# An antibody interface with a TIGR03792 family protein

The target was a TIGR03792 family protein from the Terrabacteria group.

Target sequence: MSDGFRYTSDERLPVEVLVFDVAPEHVAEFLTVDHEVWTLGEAFIDGADHIPFLSKEVWLDDAHPGRITLTFVWESLDSWQQVGETTLQEALQARFDERFTHPVTLVRAYHEDSNYGIHRWSRFERTD

Starting antibody Fv, with heavy (HC) and light (LC) chains each numbered sequentially: VH: EVQLVESGGGLVQPGGSLRLSCAASGFTFSSYHMVWVRQAPGKGLEWVAFITSGSGSTYYADTMKGRFTISRDNSKNTLYLQMNSLRAEDTAVYYCTRLKKFDNVFEVWGQGTLVTVSS VL: DIQMTQSPSSLSASVGDRVTITCSASSSIENVYWYQQKPGKSPKPWIYRISNLVSGVPSRFSGSGSGTDFTLTISSLQPEDFATYYCQHSTYNSWTFGQGTKVEIK

Predicted starting complex, target first:
Amino acid sequence: MSDGFRYTSDERLPVEVLVFDVAPEHVAEFLTVDHEVWTLGEAFIDGADHIPFLSKEVWLDDAHPGRITLTFVWESLDSWQQVGETTLQEALQARFDERFTHPVTLVRAYHEDSNYGIHRWSRFERTD
Amino acid sequence: EVQLVESGGGLVQPGGSLRLSCAASGFTFSSYHMVWVRQAPGKGLEWVAFITSGSGSTYYADTMKGRFTISRDNSKNTLYLQMNSLRAEDTAVYYCTRLKKFDNVFEVWGQGTLVTVSS
Amino acid sequence: DIQMTQSPSSLSASVGDRVTITCSASSSIENVYWYQQKPGKSPKPWIYRISNLVSGVPSRFSGSGSGTDFTLTISSLQPEDFATYYCQHSTYNSWTFGQGTKVEIK
Repeated sequence: MSDGFRYTSDERLPVEVLVFDVAPEHVAEFLTVDHEVWTLGEAFIDGADHIPFLSKEVWLDDAHPGRITLTFVWESLDSWQQVGETTLQEALQARFDERFTHPVTLVRAYHEDSNYGIHRWSRFERTD
Repeated sequence: EVQLVESGGGLVQPGGSLRLSCAASGFTFSSYHMVWVRQAPGKGLEWVAFITSGSGSTYYADTMKGRFTISRDNSKNTLYLQMNSLRAEDTAVYYCTRLKKFDNVFEVWGQGTLVTVSS
Repeated sequence: DIQMTQSPSSLSASVGDRVTITCSASSSIENVYWYQQKPGKSPKPWIYRISNLVSGVPSRFSGSGSGTDFTLTISSLQPEDFATYYCQHSTYNSWTFGQGTKVEIK
């Protein structure tokens, strides 16, 4: 590796951030079901030839047990809109509800409507 | 059309029991969390009981614990509230409500059923 | 337990007036929800997560606030806006309502 890092800038990638609260004892179950239903279901859409998001990260907050933050960097506005298609969203929601029957509260959301409000302008990442 | 219709209210003496029902239609009942909310005459809103989707965990306001039982029969699309050891302060209109998915807003309400507890 | 206190308990206003209703929490909270209830009717959801209007709610309504203090504002009161408004706080499994604010015609 010549430089040990990669830096990209002047980007306009859609970002999505969702914050949920669940009972602390149900966090592990939420993480499992989210990965198996939402993450995989949105990553591997029938008829798509690649994953429509560049990354999804799940963050936990030690100061707020039971709080779960989901972050996405989407490949494009078009990719985000394709995943947001009502039929897919309803199907994934139904599968999630079947497996995770505990209370969930949406605390905060960015990019809740059809237009994104925040975007990734740059990324510095270590490659070694 | 999404509808919730409560029934089973009426006049009951203190210490008595009553079972409320809520018939749900127009949506997949088993996939929604359901809540009972009450309103005493001329007063504000008060949360009573909460049941999650499926076969459901149950949660109660402190003043109702041990006296009220929320349940659901998903095969009949019906929510229930069993009220025991009724007191005069339980006099209220009881509303059946459906929560919005992933949000703690009461998005659908029934018309309510009146429970009157008096001697 | 969080207590929610609305102010005022009631107000009289004329069509066209700007109306502000406040909701105060006993300690800091993340979100507040608002409901409209007309006499003899069930409540309707009106504003969710502080400032988001429920579909069909007129744009003359707005919500704001943070910490312990939250407001619902009607920029120009209309005849159909005369109702009782309730604020609400919740956790993932419990709910608390304010006592309500009745908006009456002057």

All structures and outcomes here were computed with a structural model, so they are plausible predictions that no measurement has confirmed.

## The target's P103 loop and neighbouring helix

The first step combined HC H33T, LC T91I and LC Y92H, and ranked far worse than the starting design. LC Y92 had rested against target V22, A23 and P103, while HC H33 and LC T91 had only grazed the target. The variant could not be placed reliably. Shrinking the tyrosine to histidine may have cost useful packing, but no substitution could be blamed individually. The starting design remained the parent, the best design so far and the basis of the next step.

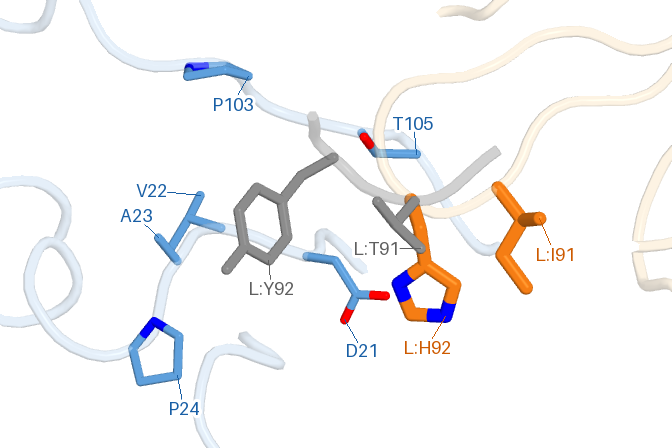
LC Y92H and LC T91I near target V22, A23, P103 and T105, with old side chains gray, new ones orange and target residues blue. The close-ups each come from a single predicted structure, whose polar contacts are dashed; some don't hold up in repeat predictions, and the text doesn't count them.

HC S31F, HC Y32K and LC N93V came next, and the design ranked better. HC S31 had only brushed target D97, whereas phenylalanine lay along A94, D97 and E98 of the helix. HC K32 formed a salt bridge with target D97 where tyrosine had made no lasting contact, and LC V93 settled against target P103. Nearby, HC H33 and HC K101 gained hydrogen bonds to the target backbone at H102 and F100, respectively, and HC K101 traded contact with target Q93 for V104. Both charge pairing and nonpolar packing could have helped. All three substitutions were carried forward.

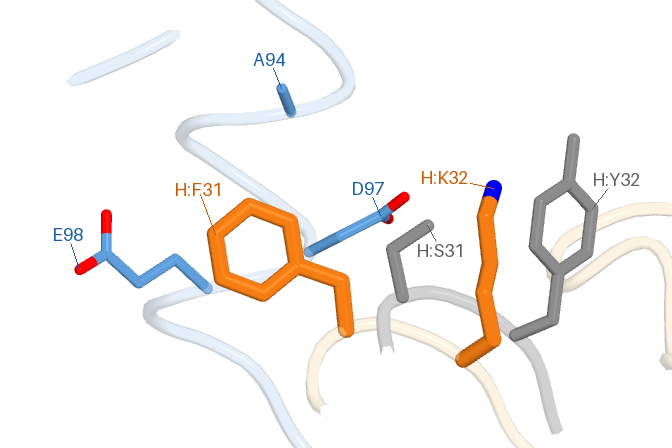
HC S31F and HC Y32K beside target A94, D97 and E98.

With HC S53N, HC Y59F and LC Y92S, the design ranked far worse than this new parent. HC Y59 had leaned on target P103, HC S53 had made only glancing contacts, and LC Y92 had spanned target D21, V22, A23, P103 and V104. No dependable pose emerged. Serine could hardly cover the same surface as tyrosine, a plausible cause, although the HC changes may have contributed.

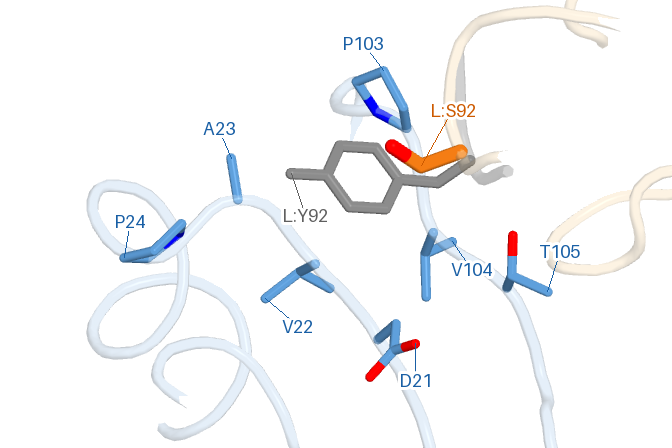
LC Y92S, laid onto the parent's pose, near target D21, V22, A23, P103 and V104.

The lone reversion HC F31S ranked about the same as the parent, which kept its phenylalanine. Packing along target A94, D97 and E98 dwindled to a light touch on D97, and HC T52 lost its hydrogen bond to the backbone of target T101. These contacts were apparently dispensable, suggesting that the earlier gain owed more to HC Y32K, LC N93V or both.

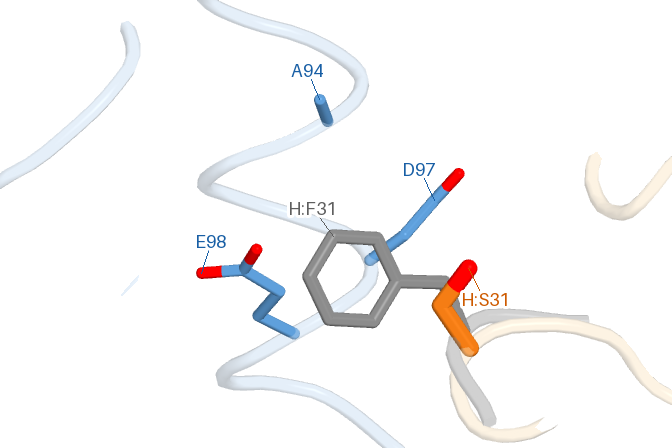
HC F31S beside target A94, D97 and E98.

## The target strand from T105 to A109

HC N104I, also made alone, ranked far worse. The asparagine had hydrogen-bonded to target T105, and with isoleucine the model found no convincing arrangement of the complex. A branched hydrocarbon side chain cannot make that bond and may also have fitted poorly in CDR-H3.

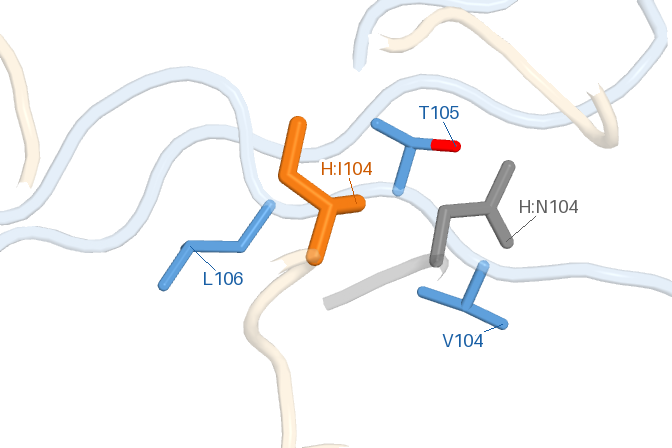
HC N104I next to target V104, T105 and L106.

The step joining HC F50I, LC N31L and LC Y92H also ranked far worse. In the parent, HC F50 had pressed on target P103, LC N31 had hydrogen-bonded to the backbone of target V107, and LC Y92 had bridged the target's V22 and P103 loops. The variant's position was uncertain, so its contacts could not be read. Every replacement of LC Y92 had now accompanied a large decline, though always alongside other substitutions.

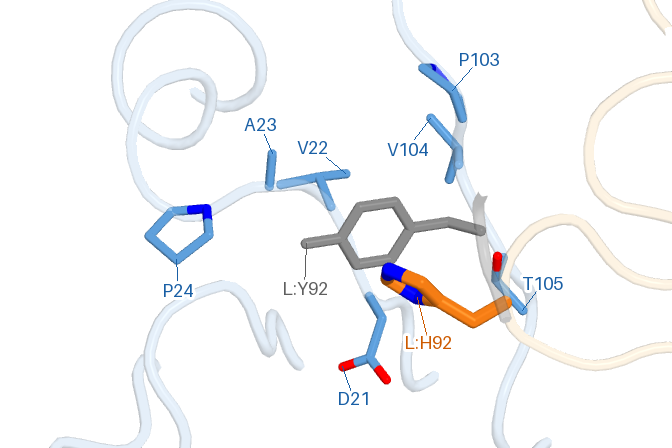
LC Y92H among target D21, V22, A23, P103 and V104.

Together, HC F31L, HC F102Y and LC R49I ranked far worse, leaving the parent unchanged. HC L31 preserved the helix contacts. HC Y102 kept the phenylalanine's packing against target F20, Q93, F96 and V104 and its backbone pairing with L106, and added hydrogen bonds to Q93 and D97. LC I49 lost the arginine's faint contact with the strand. Elsewhere, the salt bridge from HC K32 to target D97 disappeared, as did the hydrogen bond from HC H33 to target H102. The new hydroxyl may have disturbed this polar network, but the step did not isolate it.

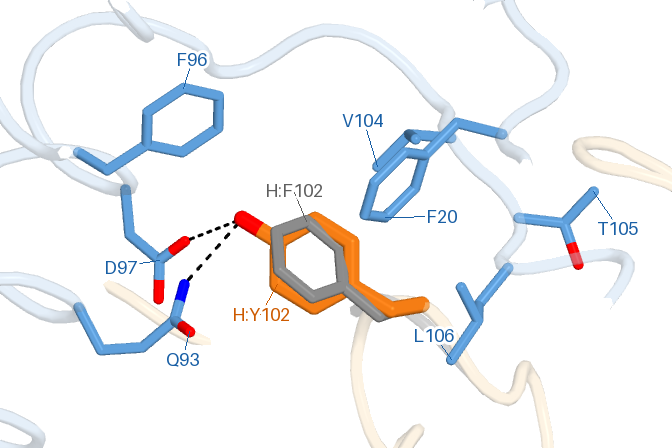
HC F102Y among target F20, Q93, F96, D97, V104 and L106.

## The charged rim and the aromatic pocket

The single substitution HC S55D ranked better and passed into the parent. Serine had made no persistent contact, and aspartate only skimmed target T101, while HC T52 lost its hydrogen bond to that residue's backbone. The contacts did not explain the gain.

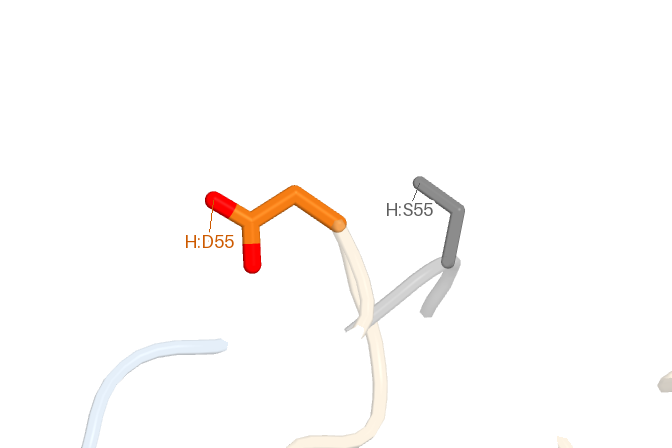
HC S55D, with no target residue close enough to be drawn.

On that background, LC R49S ranked far worse. The arginine had lain against target L106 and formed a salt bridge with E112, while the serine variant had no trustworthy pose. Length, positive charge or both probably mattered. The salt bridge was absent from some other parents, so it was unlikely to be the whole explanation.

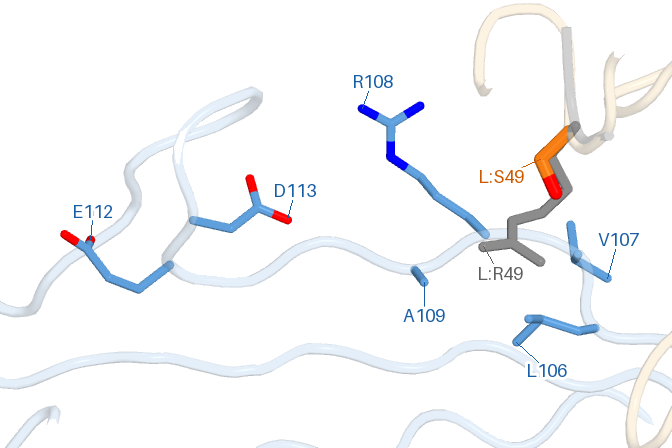
LC R49S near target L106, V107, A109 and E112.

When HC F102Y was tried by itself, it ranked far worse. The ring again occupied the pocket lined by target F20, F96 and V104, and again gained hydrogen bonds to Q93 and D97. HC N104 gained a hydrogen bond to target T105, but HC F31 lost its packing along the helix. Since that packing had seemed dispensable, a likelier cost was accommodating a hydroxyl in a largely nonpolar pocket. Burying a polar group strips away its water, and new hydrogen bonds do not always repay that loss.

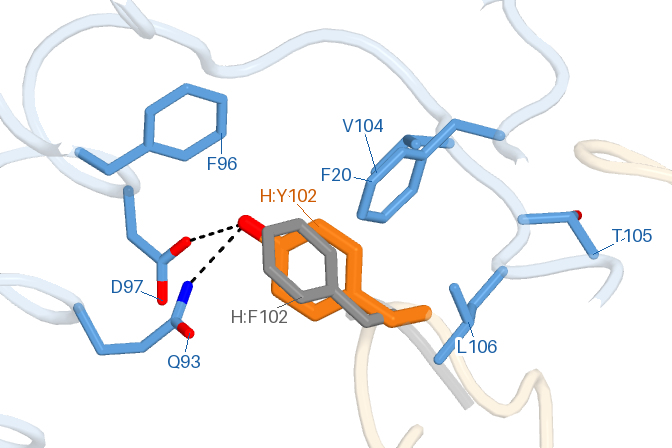
HC F102Y with target F20, Q93, F96, D97 and V104.

A variant carrying HC F50L, LC E30D and LC R49M ranked far worse. HC F50 had met target P103, and LC R49 had reached L106 and E112. LC E30 had paired with target R67 and touched V107, despite the like charge of D21 nearby. No reliable complex was predicted. Leucine lacks the flat ring, aspartate has less reach and methionine has no charge, so any of the three could have been responsible.

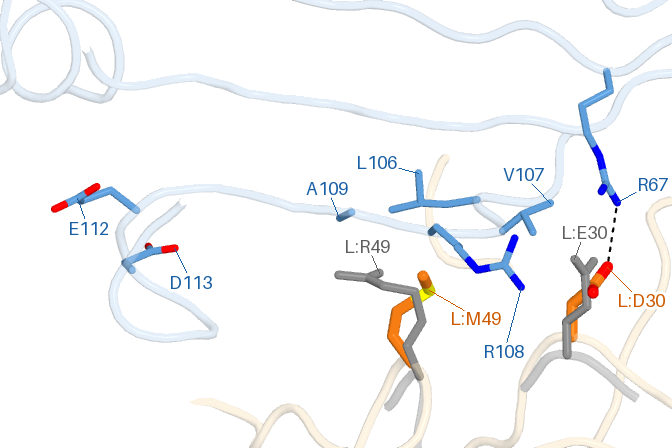
LC R49M and LC E30D near target R67, L106, V107 and E112.

HC F50I, HC D103N and LC E30M likewise ranked far worse, and the parent stood. The substitutions removed the ring against target P103, the charge paired with target R67, and an acid in marginal contact with target T105 and L106. The binder's placement was again unresolved. All the variants lacking HC F50 or LC E30 had fared badly, but neither position was tested alone.

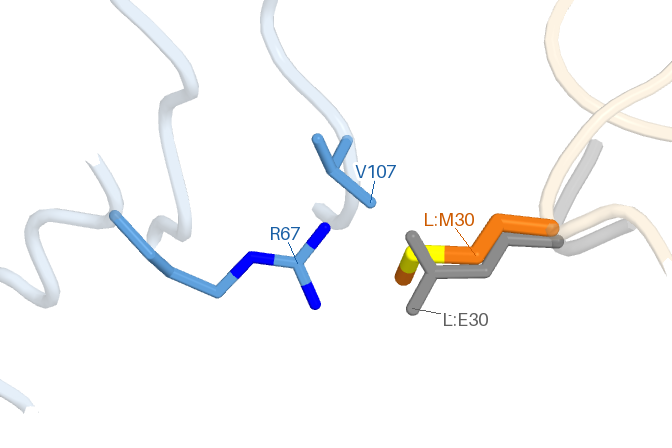
LC E30M, laid onto the parent's pose, beside target R67 and V107.

## CDR-H1 and the helix face

The combination of HC F31I, HC D55E and LC S51G ranked better and became the parent. Isoleucine covered target A94, D97 and E98, as phenylalanine had. HC E55 gave up the slight contact with target T101, and LC position 51 had no steady partner before or after. HC F102 lost a backbone hydrogen bond to target T105. These contacts offered no clear reason for the improvement, which could not be assigned to one substitution.

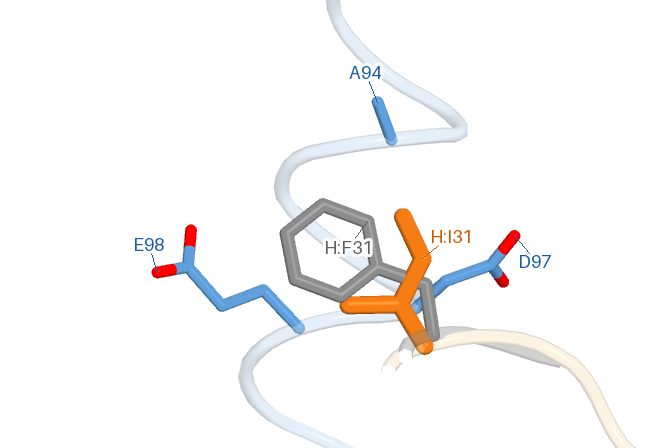
HC F31I against target A94, D97 and E98.

HC I31Y left the ranking essentially unchanged and was not kept. Tyrosine retained contact with target D97 and E98, lost A94 and added a hydrogen bond to E98. Like the serine reversion, this suggested a tolerant position.

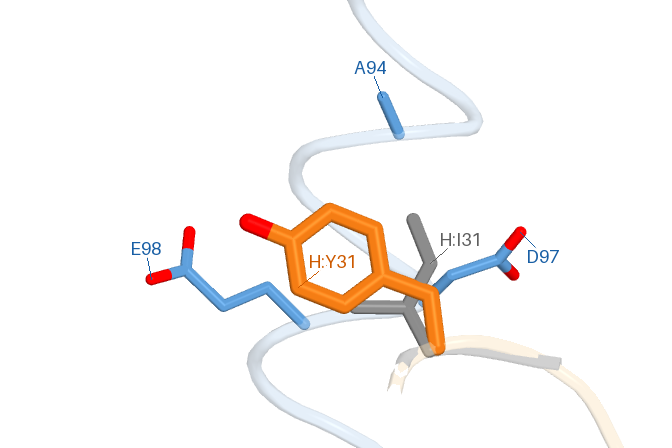
HC I31Y beside target A94, D97 and E98.

## The interface as a whole

The best design ranked far better than the start and had a confidently predicted interface. It carried HC S31I, HC Y32K, HC S55E, LC S51G and LC N93V.

Final sequence: VH: EVQLVESGGGLVQPGGSLRLSCAASGFTFSIKHMVWVRQAPGKGLEWVAFITSGEGSTYYADTMKGRFTISRDNSKNTLYLQMNSLRAEDTAVYYCTRLKKFDNVFEVWGQGTLVTVSS VL: DIQMTQSPSSLSASVGDRVTITCSASSSIENVYWYQQKPGKSPKPWIYRIGNLVSGVPSRFSGSGSGTDFTLTISSLQPEDFATYYCQHSTYVSWTFGQGTKVEIK

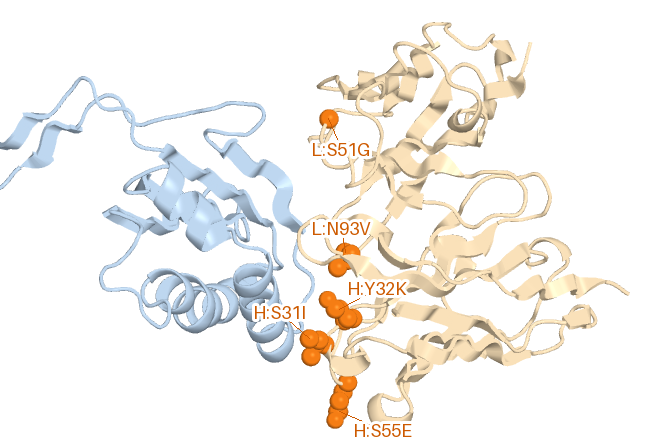
The final complex, with the target pale blue, the binder pale orange and side chains that differ from the start as orange spheres.

The predictions most clearly favored three residues, each tested by a single substitution. These were phenylalanine at HC 102 in the pocket of target F20, F96 and V104, a polar asparagine at HC 104 beside target T105, and a long, positive arginine at LC 49 near target L106. Tyrosine, isoleucine and serine, respectively, were the replacements to avoid.

On the less direct evidence of combined substitutions, the predictions favored surrounding target P103 with aromatic HC F50, HC Y59 and LC Y92 and nonpolar LC V93. They also favored positive HC K32 alongside the unvaried HC K101 at target D97, negative LC E30 opposite target R67, and the amide of LC N31 at the backbone of target V107. HC 31 accepted varied side chains, while an acid at HC 55 was favored for no evident structural reason. Overall, the model disfavored variants that shrank the rings around target P103, and extra hydrogen bonds alone did not make a design rank better.